# Shaping a nanobody against a plant leucine-rich repeat protein

How do you grip a surface where arginines lie among small hydrophobic patches? Charged groups need partners or water, while nonpolar groups favor burial, and a binder must satisfy both at close quarters. Our target is a disease resistance R13L4/SHOC-2-like LRR domain-containing protein from Mesangiospermae, possibly just one domain of it.

The target sequence: MGCCTSRSSDSPASRVTRWRSTGIVALRDARLKVVPNEVLQVGNSLRTLDLTNNKIVEIPQEIGKIVNMQRLVLAGNLIEIIPADIGYLRNLKILTLDRNRITILPEELGSLSNLQQLTISQNSLLCLPKSVGDLRNMLLLNVSDNKLNAFPESIGGCNSLEELQANASPRPTERLQGSSEHITARQSNLNGPVPANGWIRGI

The starting nanobody: QVQLQESGGGLVQAGGSLRLSCAASGSNSLWLNWGWYRQAPGKQREFVAISFDDDDLDAGSVKGRFTISRDNAKNTVYLQMNSLEPEDTAVYYCNVEEGAGQYWGQGTQVTVSA

A model of the two together, with the target as the first chain:
Amino acid sequence: MGCCTSRSSDSPASRVTRWRSTGIVALRDARLKVVPNEVLQVGNSLRTLDLTNNKIVEIPQEIGKIVNMQRLVLAGNLIEIIPADIGYLRNLKILTLDRNRITILPEELGSLSNLQQLTISQNSLLCLPKSVGDLRNMLLLNVSDNKLNAFPESIGGCNSLEELQANASPRPTERLQGSSEHITARQSNLNGPVPANGWIRGI
Amino acid sequence: QVQLQESGGGLVQAGGSLRLSCAASGSNSLWLNWGWYRQAPGKQREFVAISFDDDDLDAGSVKGRFTISRDNAKNTVYLQMNSLEPEDTAVYYCNVEEGAGQYWGQGTQVTVSA
């Protein structure tokens, strides 16, 4: 009865089948206000979801059912809240939340035991959850351009961390004094705390 | 609207190589998700390879023999096809995803003779 009449000529069911075969959904700059139901229909074959530069406000709790996801890219949206269900994504390696409106992260973030890269620059973060120290495989943490005053003491548990970017908050940072600039920390196979006043790692 | 122009198909003997090209106009290639698909007579269209940012993925049936690559300056994607077998005979389609839409080329015939 209905007609999918655009020159893109792709029905939702047809593209779900293709997405299942590739494991990749990329809907960038698509003026999305919600995560489309078709994305959820891809199910456990979905490994990479990229919704960069949309107008998404809410991440549905059902995201946590996509347990084989390895990369979740939600940069450039209007997200304020990250659902606790994110913690079910135990295979997630890359989480990109840059340029959103996030003020806090759920403690369930620490359940992302395979997470290697967490970028959440240009948000309104007030603090990091204590559970951030449970991210033992994390290599890169970027929380630049937020409202952080300090890191939780648990950050020392990030034993694999090689790069920490936490450029200055607009608030005075007594514990981060001298660390308001781009901070980069390298930690490879070495046991030790992540320096609060790291330095920029050149290539 | 994205418009796709494919080239490079043809007849080749088994064990040979071909390089397919697909040029896009009407969009910025840095943000396009490129794909190659193929359809043999009497079969359903199947995924061959996709290029997404710096990630490439090929189908298991062609793994190791076909390589997707892109030239962003030319808004072009390539499919290098090596060690061709008669089972690779099909019409090959370039696909681009941009936003919520998908665009397809007209297809180019690849025929691999024994």

All the structures and outcomes we discuss are computed, with each design judged at its predicted interface rather than measured. Numbering is sequential along each chain, not by an antibody scheme. Residues are the nanobody's unless assigned to the target, and each step mutates the parent sequence, the best design so far.

## 1. Q102A

We begin in CDR3, where Q102 hydrogen-bonds to target R18. Q102A gives a better predicted binder and is kept. Alanine only grazes target R18 and the stretch from R7 to D10, but neighboring Y103 now rests against target S8. A smaller side chain may let the loop settle closer.

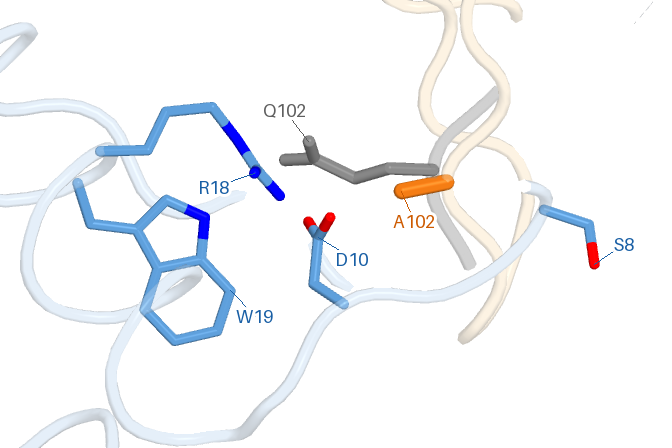
Q102A, with the old side chain gray, the new one orange, and target S8, D10, R18 and W19 blue. The close-ups each come from a single predicted structure, whose polar contacts are dashed; the text follows the consensus of the predictions, so the two can differ.

## 2. I50W and E97Q

I50 in CDR2 lies against target T22 and I24, while E97 in CDR3 forms a salt bridge with target R18. With I50W and E97Q, the modelled interface deteriorates sharply. No reliable pose emerges; added bulk, lost charge or both could be responsible.

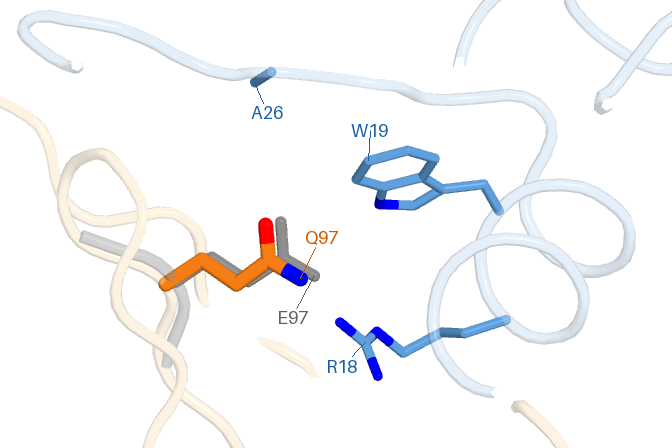
E97Q laid onto the parent's pose, near target R18, W19 and A26.

## 3. D55E and L57D

In CDR2, D55 pairs with target R71, and L57 brushes target I24. D55E with L57D leaves predicted binding about the same, so the parent sequence stays. E55 keeps the salt bridge and D57 adds one to target R47, but Y103 and W104 lose their contacts with target S8 and D10. The gains and losses may cancel.

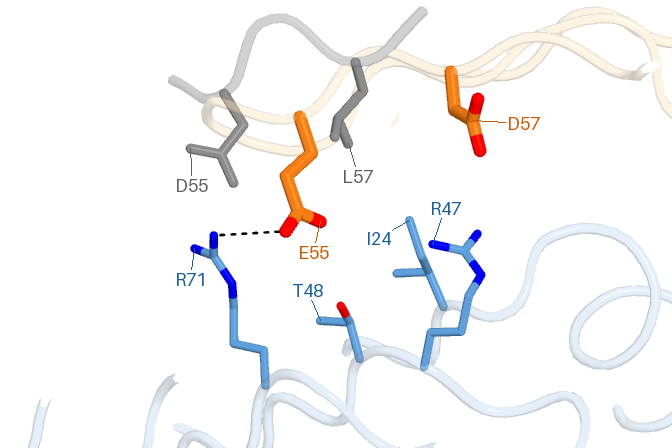
D55E and L57D with target I24, R47, T48 and R71.

## 4. G99R and A102Y

Next come G99R and A102Y in CDR3. G99 skims target L27 through A30, and A102 sits near target S8 and R18. The variant is a far poorer predicted binder, with no dependable placement. Large side chains may not fit here, and arginine could also be repelled by this basic surface.

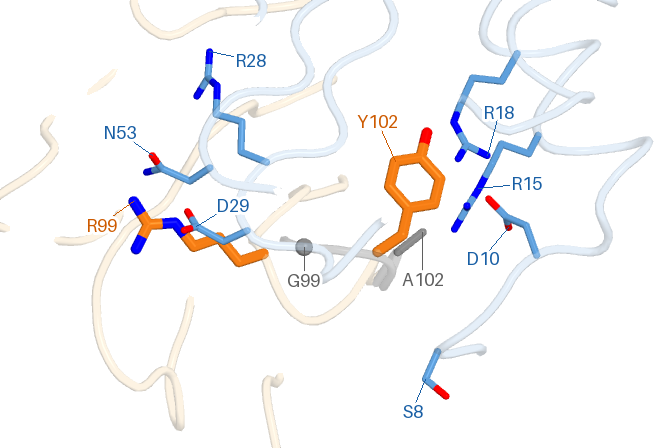
G99R and A102Y laid onto the parent's pose, near target S8, R15, R18 and R28.

## 5. A102H

A102H changes only that alanine, with its light contacts around target S8 and R18. The modelled interface deteriorates greatly, and the pose becomes uncertain. One ring at this position is enough to do the damage, plausibly through crowding.

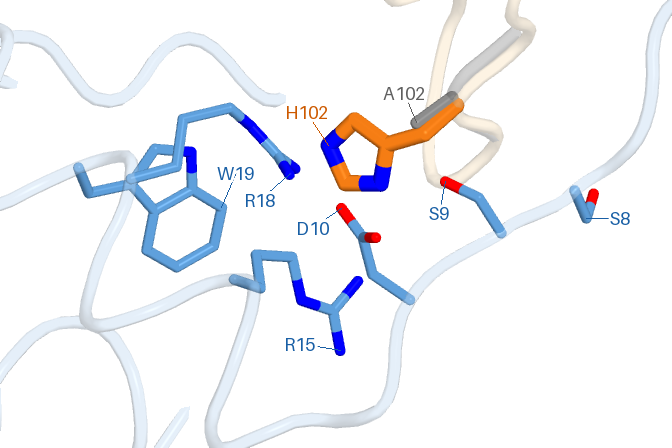
A102H with target S8, S9, D10, R15, R18 and W19.

## 6. D55I, E98R and A102Q

D55I replaces a charged partner of target R71, E98R reverses a charge with no steady contact, and A102Q restores glutamine near target R18. Together they make a much poorer predicted binder that cannot be placed confidently. Undoing step 1 probably contributes, but we cannot separate the three effects.

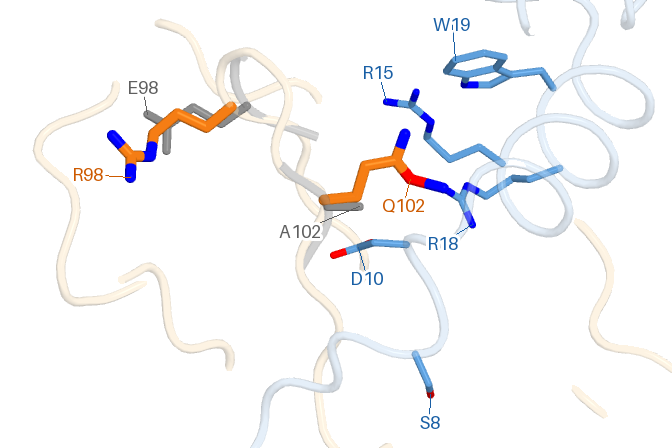
A102Q and E98R with target S8, D10, R15, R18 and W19.

## 7. W31F and D55I

Now D55I comes with W31F in CDR1. The tryptophan leans on target R28, and the aspartate pairs with target R71. The modelled interface improves, and both mutations carry forward.

F31 has no steady contact, and Y103 loses its packing on target S8. However, I55 lies against target R71 while D54 takes over the salt bridge. Arginine offers both a hydrocarbon stem and a charged tip, so this division of labor may suit it, though neither mutation is tested alone.

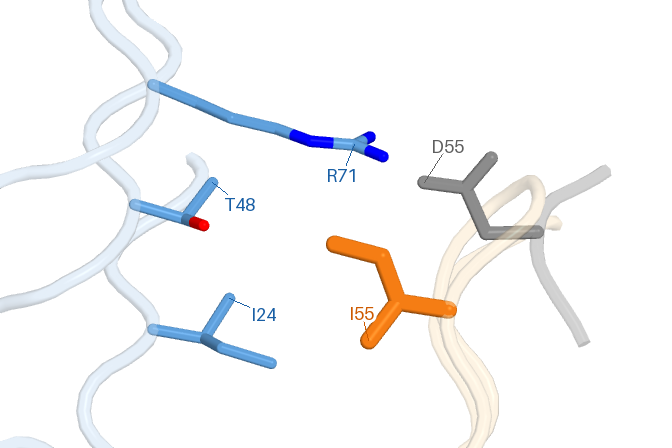
D55I with target I24, T48 and R71.

## 8. G99Y and A102N

G99 lightly touches target A26 through A30, as A102 does target R18. G99Y with A102N yields a far poorer predicted binder. Tyrosine reaches target L27, A30 and L32, while asparagine makes only glancing contacts. Meanwhile, A100 loses its backbone hydrogen bond to target R15, and W104 its packing on target R18. The new contacts may come at the price of displacing CDR3.

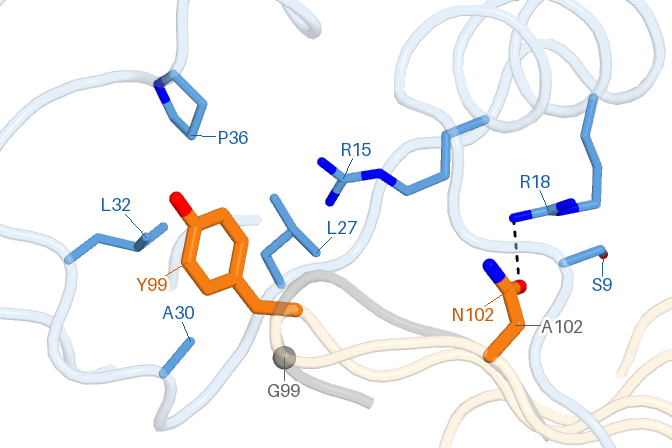
G99Y and A102N, with the old binder laid onto the new pose, near target R15, R18, L27, A30 and L32.

## 9. N28S

N28 in CDR1 has no consistent partner on the target. After N28S, the modelled interface is essentially unchanged, and we retain the parent sequence. Serine finds no partner either, which probably explains the indifference.

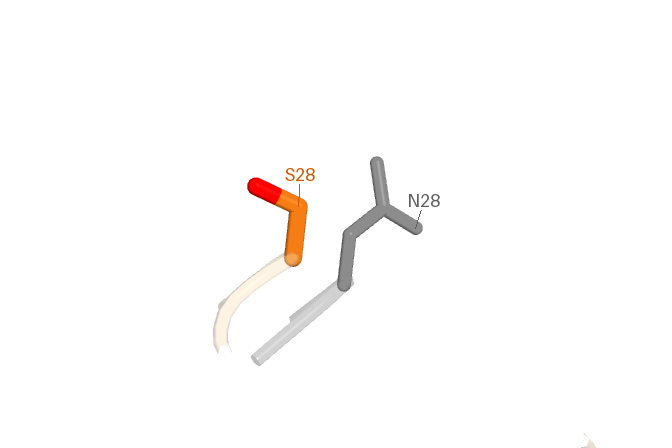
N28S, with no target residue close enough to draw.

## 10. I50A, D54K and E97I

I50A trims the side chain covering target T22 and I24. D54K reverses the charge facing target R71, and E97I replaces the acid bonded to target R18 and W19. The modelled interface deteriorates severely, leaving no trustworthy pose. Removing two salt bridges and some packing at once is a likely cause.

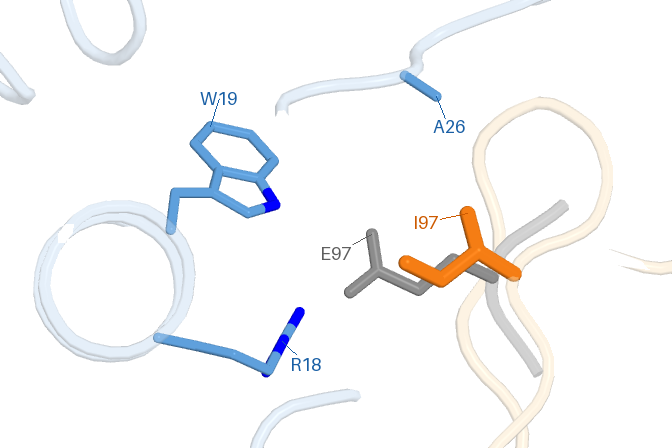
E97I laid onto the parent's pose, near target R18, W19 and A26.

## 11. I50P and D53G

I50P revisits the contact with target T22 and I24, while D53G removes an acid paired with target R28 but close to target D50. We get a much poorer predicted binder whose placement is unresolved. Proline restricts the backbone and glycine loosens it, so CDR2 may lose its shape.

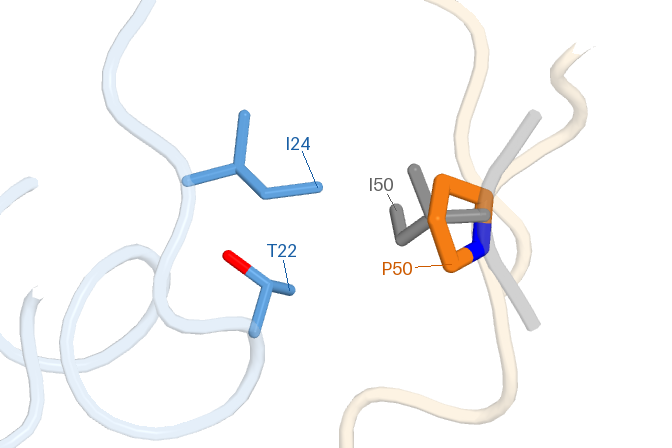
I50P laid onto the parent's pose, beside target T22 and I24.

## 12. N33P and G101T

N33 in CDR1 just reaches target A26, and G101 in CDR3 makes no steady contact. N33P with G101T is a better predicted binder and becomes the parent sequence.

Proline sits against target A26, and threonine grazes target S8. F31 gains a backbone hydrogen bond to target R28, and I55 and E97 add packing on target T48 and R18 respectively, although W104 loses its own. A snugger overall fit seems likely, with the credit belonging to the pair.

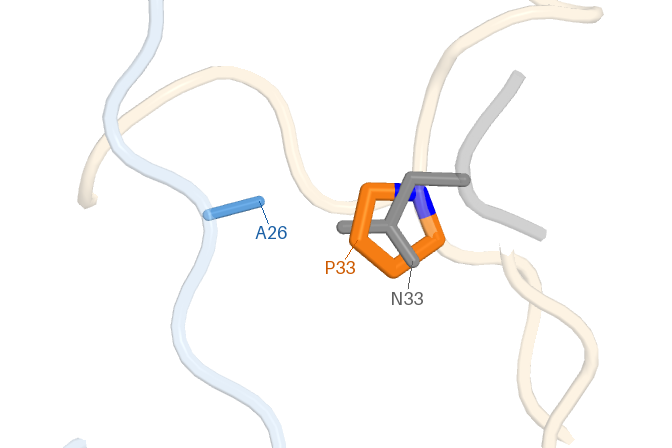
N33P beside target A26.

## 13. D53H and I55L

D53 still bridges to target R28, and I55 covers target T48 and R71. Under D53H and I55L, the modelled interface deteriorates markedly. Both replacements make only faint contact, and F31 loses its bond to target R28. Any relief of repulsion from target D50 is apparently outweighed by a looser CDR2.

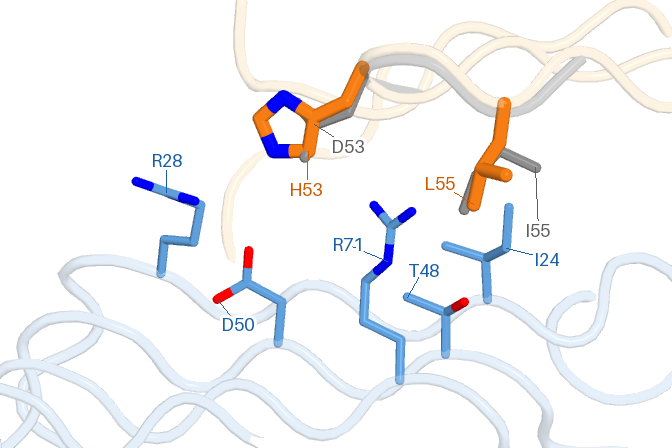
D53H and I55L with target I24, R28, T48, D50 and R71.

## 14. E97F and Y103D

E97 engages target R18 and W19, while Y103 skims target S6 through S8. E97F with Y103D produces a far poorer predicted binder with no settled pose. Phenylalanine cannot replace the carboxylate's polar bonds. Every replacement of E97 has now fared badly, which suggests it matters, although each came with other mutations.

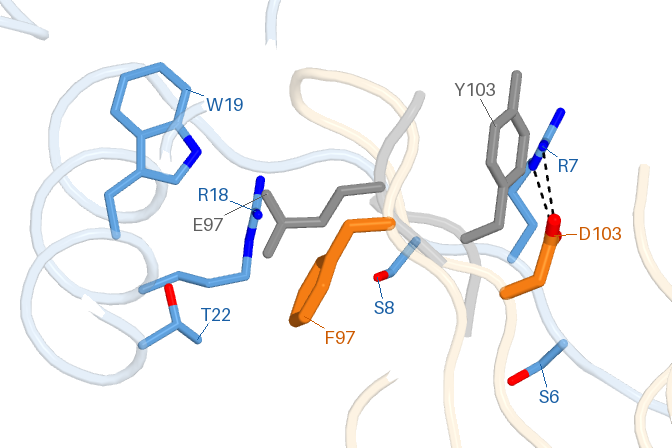
E97F and Y103D with target S6, R7, S8, R18, W19 and T22.

## 15. N28S, F52Y and A100L

N28S returns alongside F52Y and A100L. N28 has no steady contact, F52 in CDR2 spans target I24, A26, R28, T48 and D50, and A100 in CDR3 holds target R15 through packing and a backbone hydrogen bond. The modelled interface improves, and we keep all three.

The tyrosine hydrogen-bonds to target D50, while leucine retains target R15 and reaches the hydrophobic target residues W19 and L27. Since N28S alone was neutral, one or both of these probably explain the gain. F31 and D53 give up their bonds to target R28, so those appear dispensable here, and D53 also escapes the like charge of target D50.

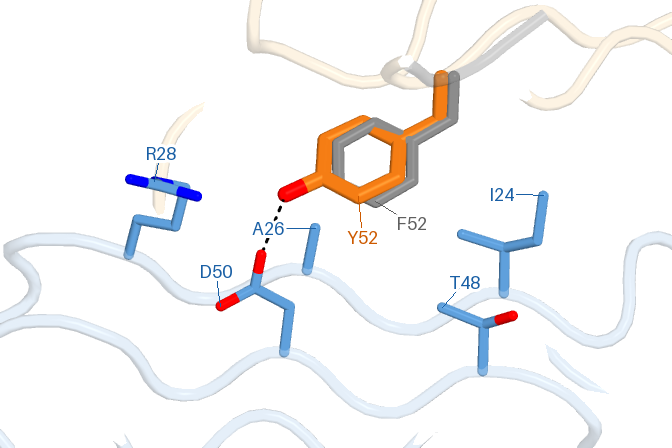
F52Y with target I24, A26, R28, T48 and D50.

## 16. D54Q, I55L and L100W

D54 pairs with target R71, I55 covers target T48 and R71, and L100 meets target R15, W19 and L27. With D54Q, I55L and L100W, predicted binding holds roughly level, and the parent sequence stands. Tryptophan extends to target L32, P36 and E38, but the backbone bond to target R15, the D54 salt bridge and the packing on target T48 disappear. Broader burial may merely offset those losses.

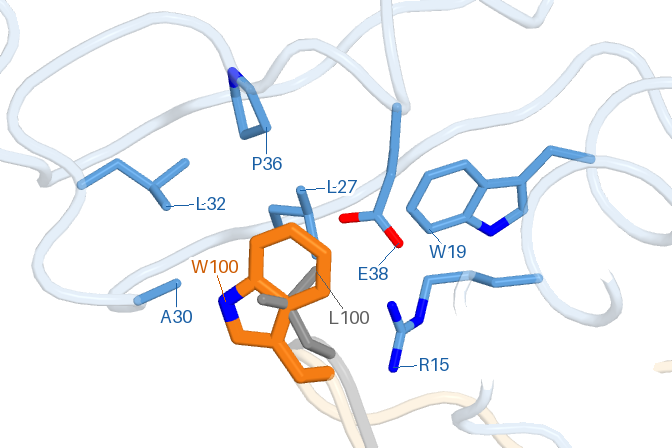
L100W with target R15, W19, L27, L32, P36 and E38.

## What this target wants

The best design comes from step 15 and is a far better predicted binder than the start, with a confidently modelled interface. It carries N28S, W31F, N33P, F52Y, D55I, A100L, G101T and Q102A.

Its sequence: QVQLQESGGGLVQAGGSLRLSCAASGSSSLFLPWGWYRQAPGKQREFVAISYDDIDLDAGSVKGRFTISRDNAKNTVYLQMNSLEPEDTAVYYCNVEEGLTAYWGQGTQVTVSA

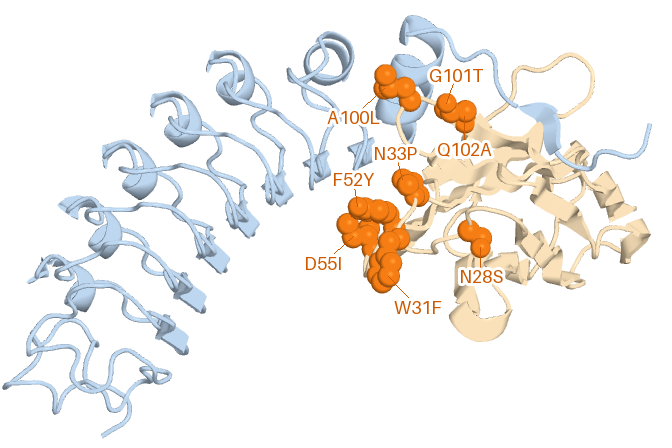
The final complex, with the target pale blue, the nanobody pale orange and its mutated side chains as orange spheres.

The predictions favor acids facing the target's arginines: E97 at target R18, and D53 and D54 at target R71. Around them they favor moderate nonpolar side chains, with P33 on target A26, I50 on target T22 and I24, I55 on target T48 and R71, and L100 on target W19 and L27. Y52 combines packing with a hydrogen bond to target D50, while framework Y37 and F47 rest on the target's helix.

The predictions also favor keeping position 102 small, and probably 99 as well. They argue against replacing I50 or E97, though that evidence comes from combined mutations, and they show no benefit from extra bulk that costs the backbone hydrogen bond to target R15.